# Nanobody design against the strand-and-helix surface of a lipoprotein

The binder covers a patch of β-strands on its target, a lipoprotein, along with the adjoining loops and one side of a helix near the C-terminus. The patch mixes charged and polar side chains with exposed hydrophobic ones.

Target sequence, which may be a single domain of the protein: MRVWLGASLMGLLAGCSLPTALAPGKPNVSEITSKTPKDYAQCVLPAWQRETSRTTQTDISNGYRITAPGSLASDEIVEVVKSKNGSLVSLYQGTPWAKSGSLKKVVQDCL

Starting nanobody (VHH): DVQLQASGGGSVQAGGSLRLSCVASQNIFSLHTMGWYRQVPGSQRERVALIAGDLTDYAGSVEGRFTISRDNAKNSIYLQMNNLKPEDSAVYYCRALRGKEYWGQGTQVTVSS

Co-folded model of the target and the binder:
């Protein structure tokens, strides 16, 4: 079994370089849509799954969270929740150098 | 390429009002979210208010005190800020979405006790 130097790399990546991932959950993209949370999530989920097949959807208060797992970076997450006049969409891309432009584009296209 | 020019910042006493304006260089209509963000030094920018067509959204801390509006003929959005608090002191940025995000330079709002 080849022991890569992943332990030393893991040590260097052990969260010291991810202060934005530790921020109190501020999204890097916020949008509003007239779609319901269900209709919005039905647009995003299949498109995110085509790019990242392990993408999952979970229920949250007043809406849904869709999570595309990261391998070396934090997960990319979109939440859609009921708002007074529609739905508030929040995209969290906590690893600045690894942000997916195509996942972000789906979020915007589904609005 | 969209250029955004924010203005209307200044200093006021707590309880006062200000009106911010943001003028876009091109027609930016109903398919693009525009809004206001604010930033205190050392912190990330935070959402204050969004507008898209007839939809609006506000951060909880400003709900009922701030009003976003749009004038399509002037390619402008506005933020009416009433009952200002010292916690509202920040640089306020206008933002527009059209394929990508565009940001204004920002305008300083300072609320003294």
């Amino acid at each position: 079994m080849r022991v890569w130097l992943g332990a030393s790399l893991m040590g260097l990546l052990a969260g010291c370089s991810l202060p934005t991932a530790l921020a109190p959950g501020k999204p890097n993209v916020s949008e509003i849509t007239s779609k319901t949370p269900k209709d919005y999530a039905q647009c995003v989920l299949p498109a995110w799954q085509r790019e990242t097949s392990r993408t999952t959807q979970t229920d949250i208060s007043n809406g849904y969270r869709i999570t595309a797992p990261g391998s070396l970076a934090s997960d990319e997450i979109v939440e859609v929740v009921k708002s007074k006049n529609g739905s508030l969409v929040s995209l969290y891309q906590g690893t600045p150098w690894a942000k997916s432009g195509s996942l972000k584009k789906v979020v915007q296209d589904c609005l | 390429d969209v250029q955004l020019q924010a203005s209307g910042g200044g200093s006021v006493q707590a309880g006062g009002s200000l009106r911010l304006s943001c003028v876009a260089s091109q027609n930016i209509f109903s398919l693009h979210t525009m809004g206001w963000y604010r930033q205190v030094p050392g912190s990330q920018r935070e959402r204050v208010a969004l507008i898209a067509g007839d939809l609006t959204d506000y951060a909880g801390s400003v709900e009922g005190r701030f009003t976003i509006s749009r004038d399509n003929a002037k390619n402008s959005i506005y933020l009416q800020m009433n009952n200002l608090k010292p916690e509202d002191s920040a640089v306020y940025y206008c933002r527009a979405l059209r394929g990508k995000e565009y940001w204004g330079q920002g305008t300083q709002v300072t609320v003294s006790s």

Every structure here is predicted, and every binding outcome is inferred from those predictions without any measurement. Residues are numbered sequentially along each chain, not by an antibody scheme.

At the start, the binder's CDR2 lies over target Ile32, its CDR1 and CDR3 meet target Glu31, and its framework glutamates pair with target Lys26 and Lys84. Each design is made from the baseline, the best design so far, and is compared with it.

## 1. Glu101→Arg

Binder Glu101, in CDR3, forms a salt bridge with Lys104 on the target helix. With arginine here, the design is likely a poorer binder than the baseline, and the swap is dropped. No reliable pose emerges. The charge reversal probably turns an attraction to the lysine into a repulsion.

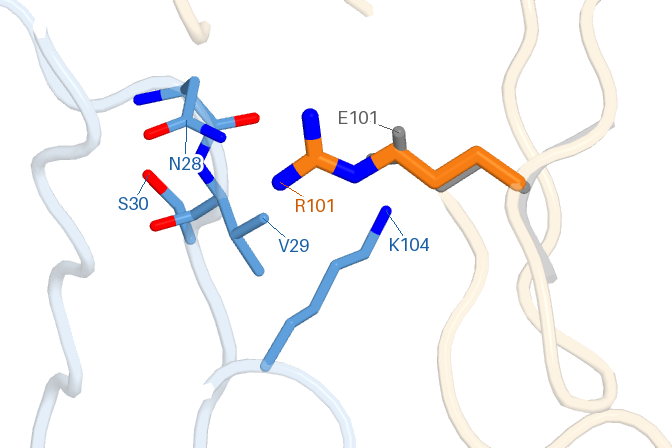
Glu101→Arg laid onto the earlier pose, with the old side chain in gray, the new one in orange and target Asn28, Val29, Ser30 and Lys104 in blue. The close-ups each come from a single predicted structure, whose polar contacts are dashed; the description keeps to bonds found in a majority of the models.

## 2. Asp57→Asn

In the binder's CDR2, Asp57 rests against target Ile32. On this prediction, asparagine would make binding stronger, and this design becomes the baseline. Asn57 keeps the packing and adds a hydrogen bond to target Ser83, while binder Arg47 settles against target Leu88. A neutral amide can donate a hydrogen bond and is probably easier to bury beside isoleucine than a carboxylate.

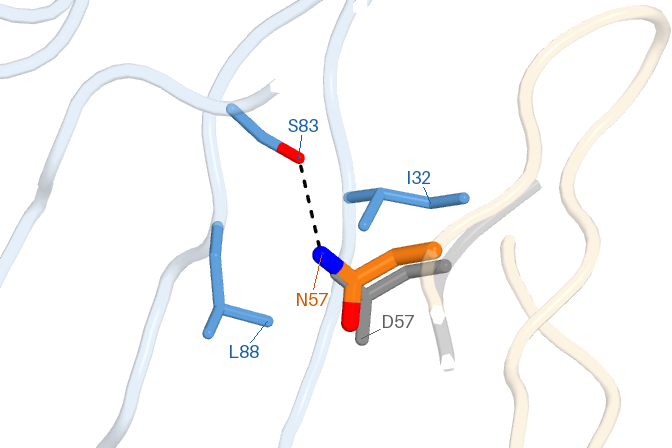
Asp57→Asn beside target Ile32, Ser83 and Leu88.

## 3. Asn57→Ala

Alanine replaces binder Asn57, which touches target Ile32 and bonds to Ser83. Owing to the swap, the modelled complex weakens sharply, so asparagine stays. The binder cannot be placed with confidence. A methyl group offers no hydrogen bond and less packing surface, which plausibly explains the loss.

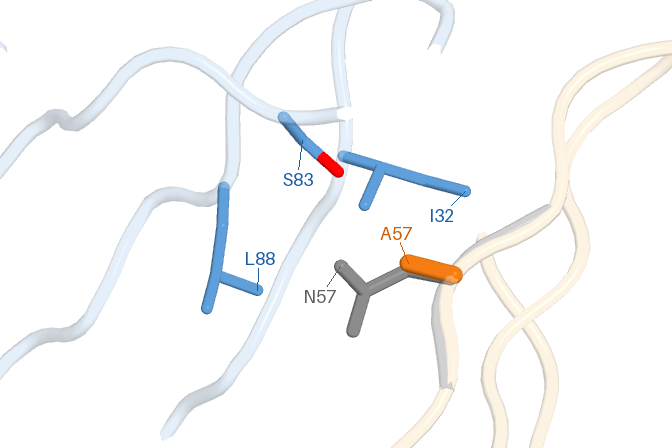
Asn57→Ala laid onto the earlier pose, near target Ile32, Ser83 and Leu88.

## 4. Leu97→His

Binder Leu97, in CDR3, lies against target Glu31 and Gln108. Histidine here likely binds on par with the baseline, which remains unchanged. His97 keeps both neighbours and hydrogen-bonds to Gln108, but binder His32 loses touch with target Leu111. The gain and the loss may cancel.

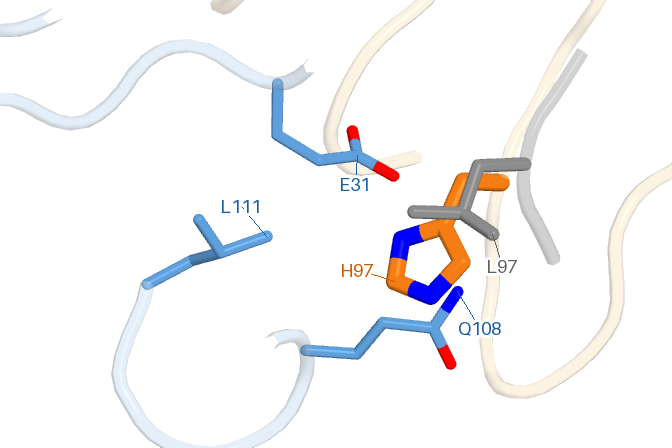
Leu97→His with target Glu31, Gln108 and Leu111.

## 5. Thr33→Ser and Asn57→Ser

Binder Thr33, in CDR1, hydrogen-bonds to target Glu31, while binder Asn57 meets target Ile32 and Ser83. Serine at both sites is predicted to make binding weaker, and neither is kept.

Ser33 preserves its bond, but Ser57 only grazes target Ile32 and Leu88. Binder His32 gains a bond to the target Ile32 backbone, while binder Arg47 and Leu97 release target Leu88 and Gln108, respectively. The missing Ser83 bond may matter, though the swaps are not separated.

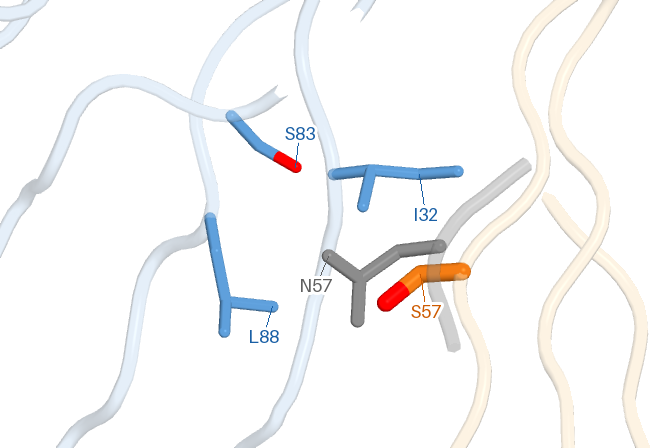
Asn57→Ser near target Ile32, Ser83 and Leu88.

## 6. Leu50→Ser

Leu50, in the binder's CDR2, spans target strand residues Ser30, Glu31 and Ile32. With serine in its place, the predicted complex weakens greatly, and leucine is retained. The pose is uncertain. A small polar side chain probably leaves a gap at the centre of the interface.

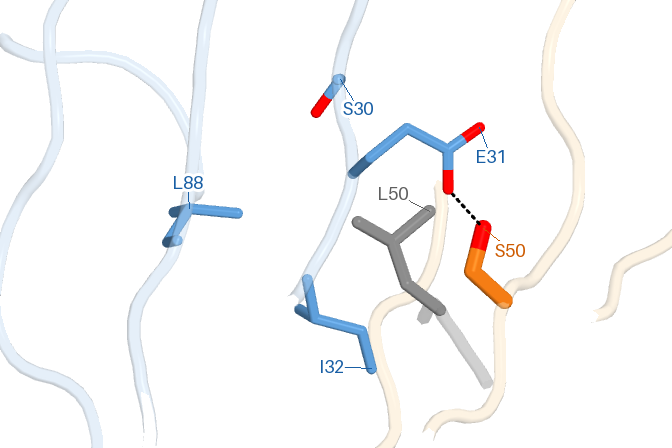
Leu50→Ser facing target Ser30, Glu31, Ile32 and Leu88.

## 7. Ile51→Leu and Leu97→Ile

Binder Ile51, in CDR2, just brushes target Ile32, and binder Leu97 contacts target Glu31 and Gln108. Exchanging each for its isomer likely gives a far poorer binder, so the baseline stands. There is no dependable pose to inspect. Moving a branch point could disturb the interface or the nanobody's own packing, and either swap could be responsible.

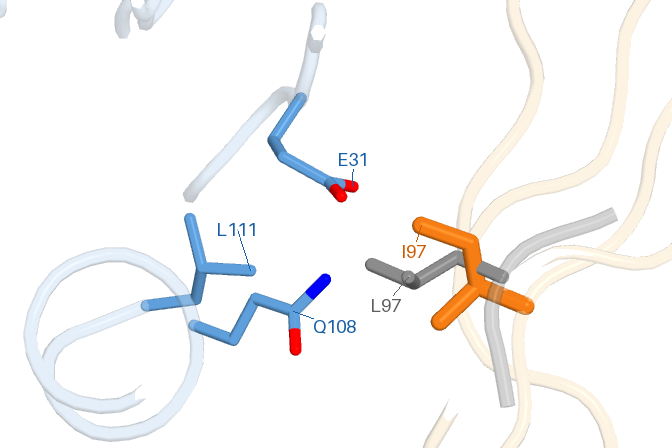
Leu97→Ile with target Glu31, Gln108 and Leu111.

## 8. Thr33→Leu

Leucine replaces binder Thr33, a hydrogen-bond partner of target Glu31. On this prediction, the swap would make binding much weaker, and it is discarded. The binder finds no convincing position. Leucine presumably puts hydrocarbon against a carboxylate that needs a donor.

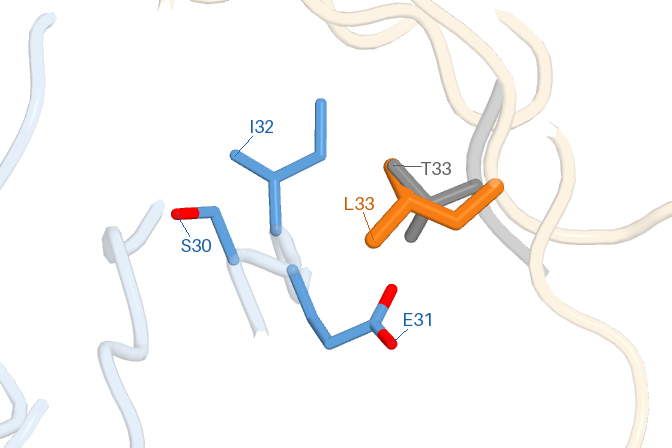
Thr33→Leu laid onto the earlier pose, by target Ser30, Glu31 and Ile32.

## 9. Leu55→Ile and Asn57→Asp

Binder Leu55, in CDR2, nestles among target Ile32, Thr33, Ser34 and Asn85, close to the bond between binder Asn57 and target Ser83. Owing to these swaps, the computed complex weakens severely, and both are dropped. Its geometry is unresolved. Restoring aspartate undoes the gain of design 2, and the larger loss here suggests that isoleucine also fits badly.

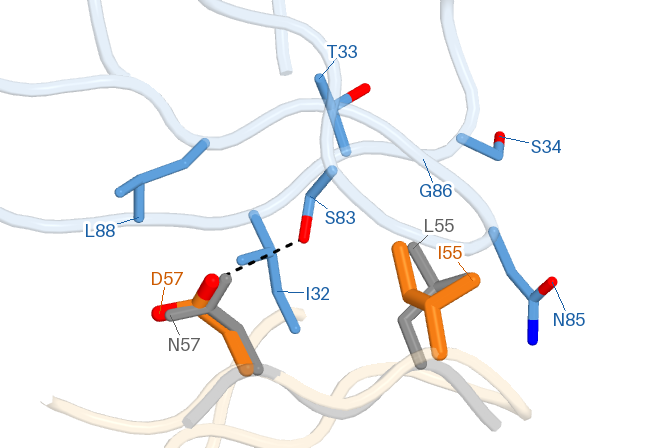
Leu55→Ile and Asn57→Asp among target Ile32, Thr33, Ser34, Ser83 and Asn85.

## 10. Leu50→Ala and Gly99→Ser

Binder Leu50 covers the target strand from Ser30 to Ile32, whereas Gly99, in CDR3, has only glancing contact with target Gln108. This design is likely a much poorer binder and is set aside. No trustworthy pose results. Lost leucine packing would agree with design 6, although a cost from Ser99 cannot be excluded.

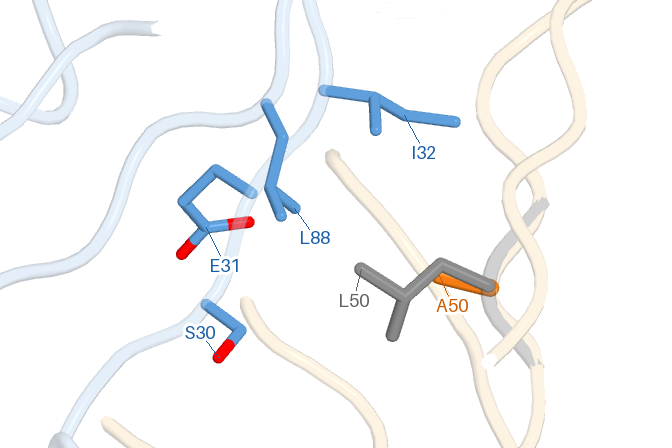
Leu50→Ala laid onto the earlier pose, opposite target Ser30, Glu31, Ile32 and Leu88.

## 11. Thr33→Ser and Asn57→Asp

Binder Thr33 and Asn57 hydrogen-bond to target Glu31 and Ser83, respectively. Together the swaps are expected to make binding weaker, so the baseline holds.

Ser33 still bonds to Glu31, and Asp57 touches target Ile32 without bonding to Ser83. Binder His32 gains a bond to the target Ile32 backbone, and binder Arg47 shifts from target Leu88 to Ser30. Given design 2, losing the amide may be explanation enough.

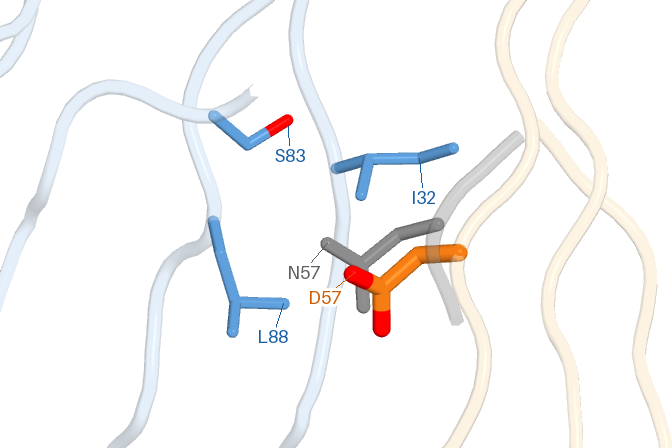
Asn57→Asp beside target Ile32, Ser83 and Leu88.

## 12. Leu50→Ile and Glu101→Leu

Binder Leu50 sits on target Ser30, Glu31 and Ile32. In this baseline, binder Glu101 only skims target Asn28, Val29 and Lys104. With both swapped, the modelled complex weakens greatly, and neither change is carried forward. The pose is unreliable. Isoleucine's β-branch may fit the strand poorly, or Leu101 may be ill suited to its largely polar surroundings.

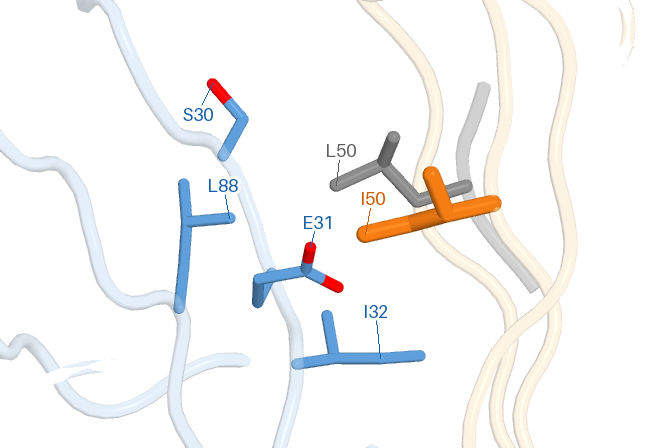
Leu50→Ile against target Ser30, Glu31, Ile32 and Leu88.

## 13. Leu55→Tyr

Tyrosine replaces binder Leu55, which fits against target Ile32, Thr33, Ser34 and Asn85. The result is likely a far poorer binder, so leucine stays. The prediction settles on no clear arrangement. The ring may be too bulky for this niche, consistent with the sensitivity to shape suggested by design 9.

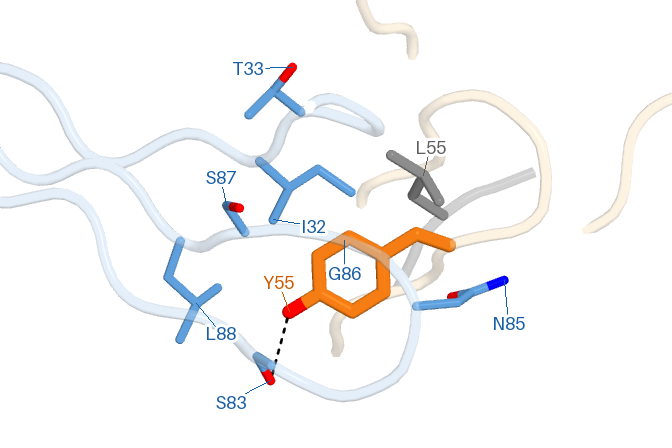
Leu55→Tyr near target Ile32, Thr33, Ser83, Asn85 and Leu88.

## 14. Thr33→Ile

Isoleucine keeps the β-branch of binder Thr33 but lacks the hydroxyl that bonds to target Glu31. On this prediction, it would make binding much weaker, and it is not kept. No pose is well supported. As with leucine, the likely problem is a nonpolar group facing the acid.

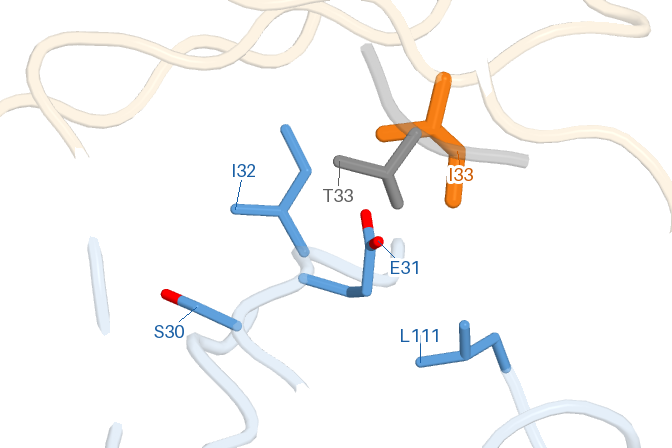
Thr33→Ile with target Ser30, Glu31, Ile32 and Leu111.

## 15. Thr33→Arg and Leu97→Val

Binder Thr33 bonds to target Glu31, and binder Leu97 leans on that glutamate and on target Gln108. With both swaps, the predicted complex stays about as stable as before, and the baseline is unchanged.

Arg33 forms a salt bridge with target Glu31, bonds to the Ile32 backbone and touches Leu111, a contact that binder His32 loses. Val97 scarcely reaches Glu31. Arginine's new interactions may offset the reduced packing.

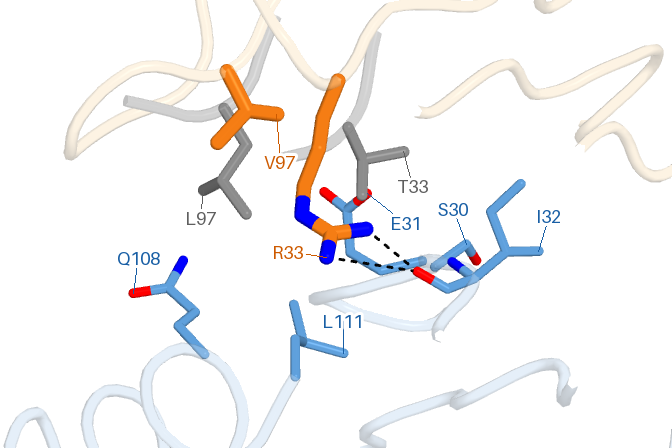
Thr33→Arg and Leu97→Val with target Ser30, Glu31, Ile32, Gln108 and Leu111.

## 16. Thr33→Lys

Lysine now replaces binder Thr33 opposite its partner, target Glu31. This is likely a much poorer binder than the baseline, and threonine remains. Without a credible pose, contacts cannot explain the result. Positive charge alone seems insufficient here, perhaps because lysine cannot reproduce the hydrogen-bond geometry of threonine or arginine.

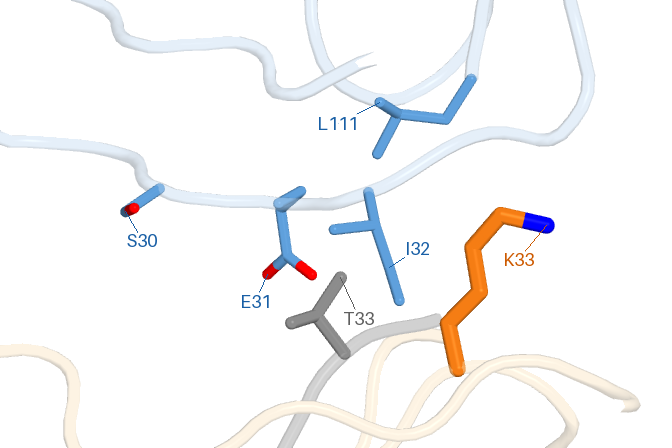
Thr33→Lys near target Ser30, Glu31, Ile32 and Leu111.

## 17. His32→Lys and Arg95→Lys

Binder His32, in CDR1, rests on target Leu111, and Arg95, in CDR3, forms a salt bridge with target Glu31. Lysine at both positions is predicted to make binding stronger, and this design becomes the baseline.

Both interactions survive, and Lys95 adds a hydrogen bond to the target Ser30 backbone. Binder Arg47 also gains contact with Ser30, and binder Glu101 bonds to target Gln108. Lysine's compact tip may fit better against the strand, but the credit belongs to the pair.

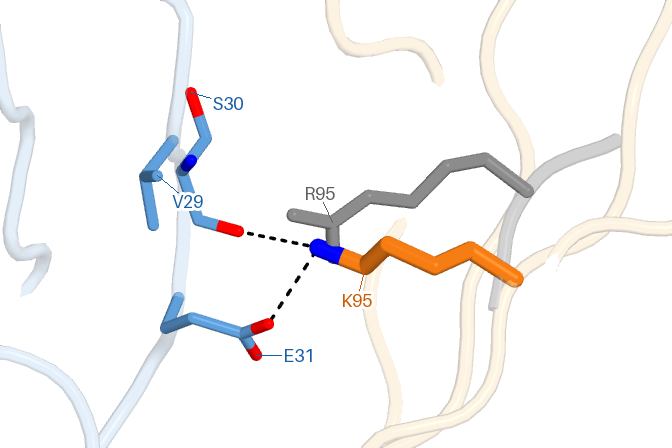
Arg95→Lys beside target Val29, Ser30 and Glu31.

## 18. Lys100→Gln

Binder Lys100, in CDR3, has no lasting contact with the target. With glutamine there, the modelled complex holds about as well as before, and the swap is not adopted. Gln100 finds no consistent partner either, which suggests that the side chain faces solvent.

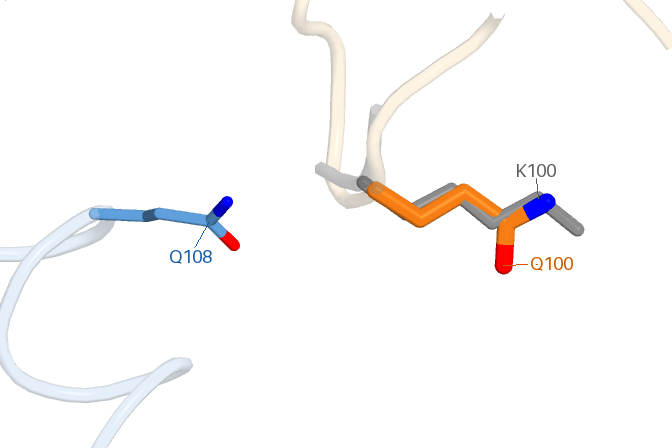
Lys100→Gln with target Gln108.

## 19. Gly99→Asp

Binder Gly99, in CDR3, lightly brushes Lys105 and Gln108 on the target helix. Aspartate here likely makes a better binder, and the swap joins the baseline.

Asp99 itself makes no persistent target contact. Binder Lys32 leaves target Leu111 for a salt bridge with Asp109, and binder Glu101 loses its bond to target Gln108. The benefit appears indirect, perhaps through a stiffer loop or altered local charge.

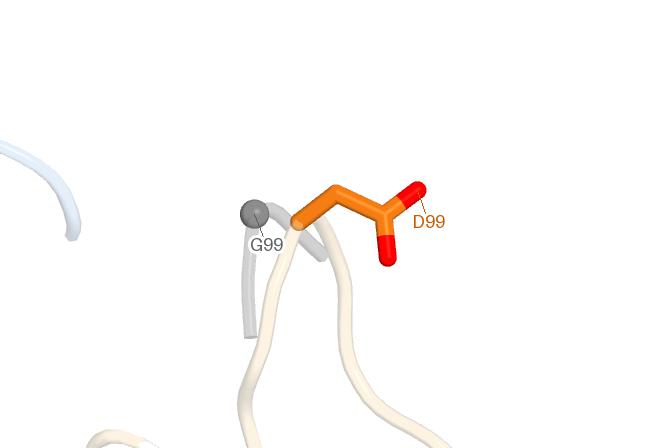
Gly99→Asp, with no target residue close enough to be drawn.

## The resulting design

Design 19 is the best overall, carrying His32→Lys, Asp57→Asn, Arg95→Lys and Gly99→Asp. It is predicted to bind far better than the starting nanobody, although its interface is modelled with only moderate confidence.

Final sequence: DVQLQASGGGSVQAGGSLRLSCVASQNIFSLKTMGWYRQVPGSQRERVALIAGDLTNYAGSVEGRFTISRDNAKNSIYLQMNNLKPEDSAVYYCKALRDKEYWGQGTQVTVSS

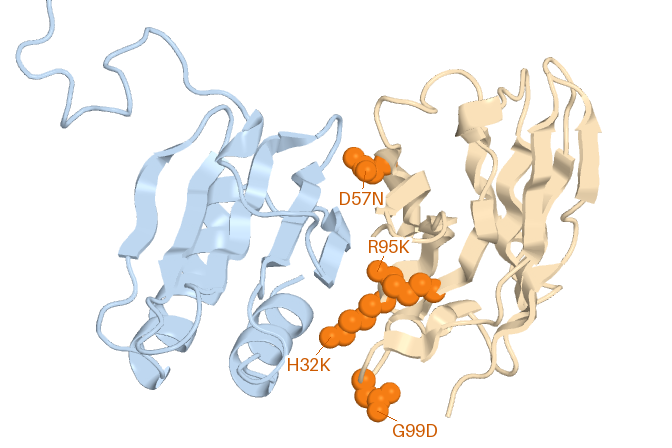
The whole final complex, with the target in pale blue, the binder in pale orange and the side chains that differ from the start as orange spheres.

## What this target wants from a binder

The predictions favor a closely fitted hydrophobic patch around target Ile32, built from binder Leu50, Ala52 and Leu55. Every design that alters either leucine fares far worse, including those with isoleucine, although only Leu50→Ser and Leu55→Tyr are tested alone. At the edge of the patch, they favor a neutral amide at binder position 57 that can reach target Ser83.

Target Glu31 is best served by well-placed donors: threonine at binder position 33 and a positive side chain at 95, where lysine also reaches the target backbone. Arginine at 33 is tolerated alongside Val97, but leucine, isoleucine and lysine there are all worth avoiding.

Toward the helix, the predictions favor binder Lys32, introduced with Lys95, which pairs with target Asp109 once binder Asp99 is present. Binder Glu101 pairs with target Lys104 despite lying close to the like-charged Glu31, and reversing its charge is disfavored. There is some freedom at binder position 97, which accepts histidine, and at 100, which accepts glutamine.

The framework completes the modelled interface, though no swap tests it. Binder Gln44 and Glu46 engage target Lys26, binder Tyr37 and Arg47 meet target Ser30, and binder Glu63 pairs with target Lys84. Overall, the predictions favor keeping the CDR2 leucines intact and refining the hydrogen bonds and charge pairs around them.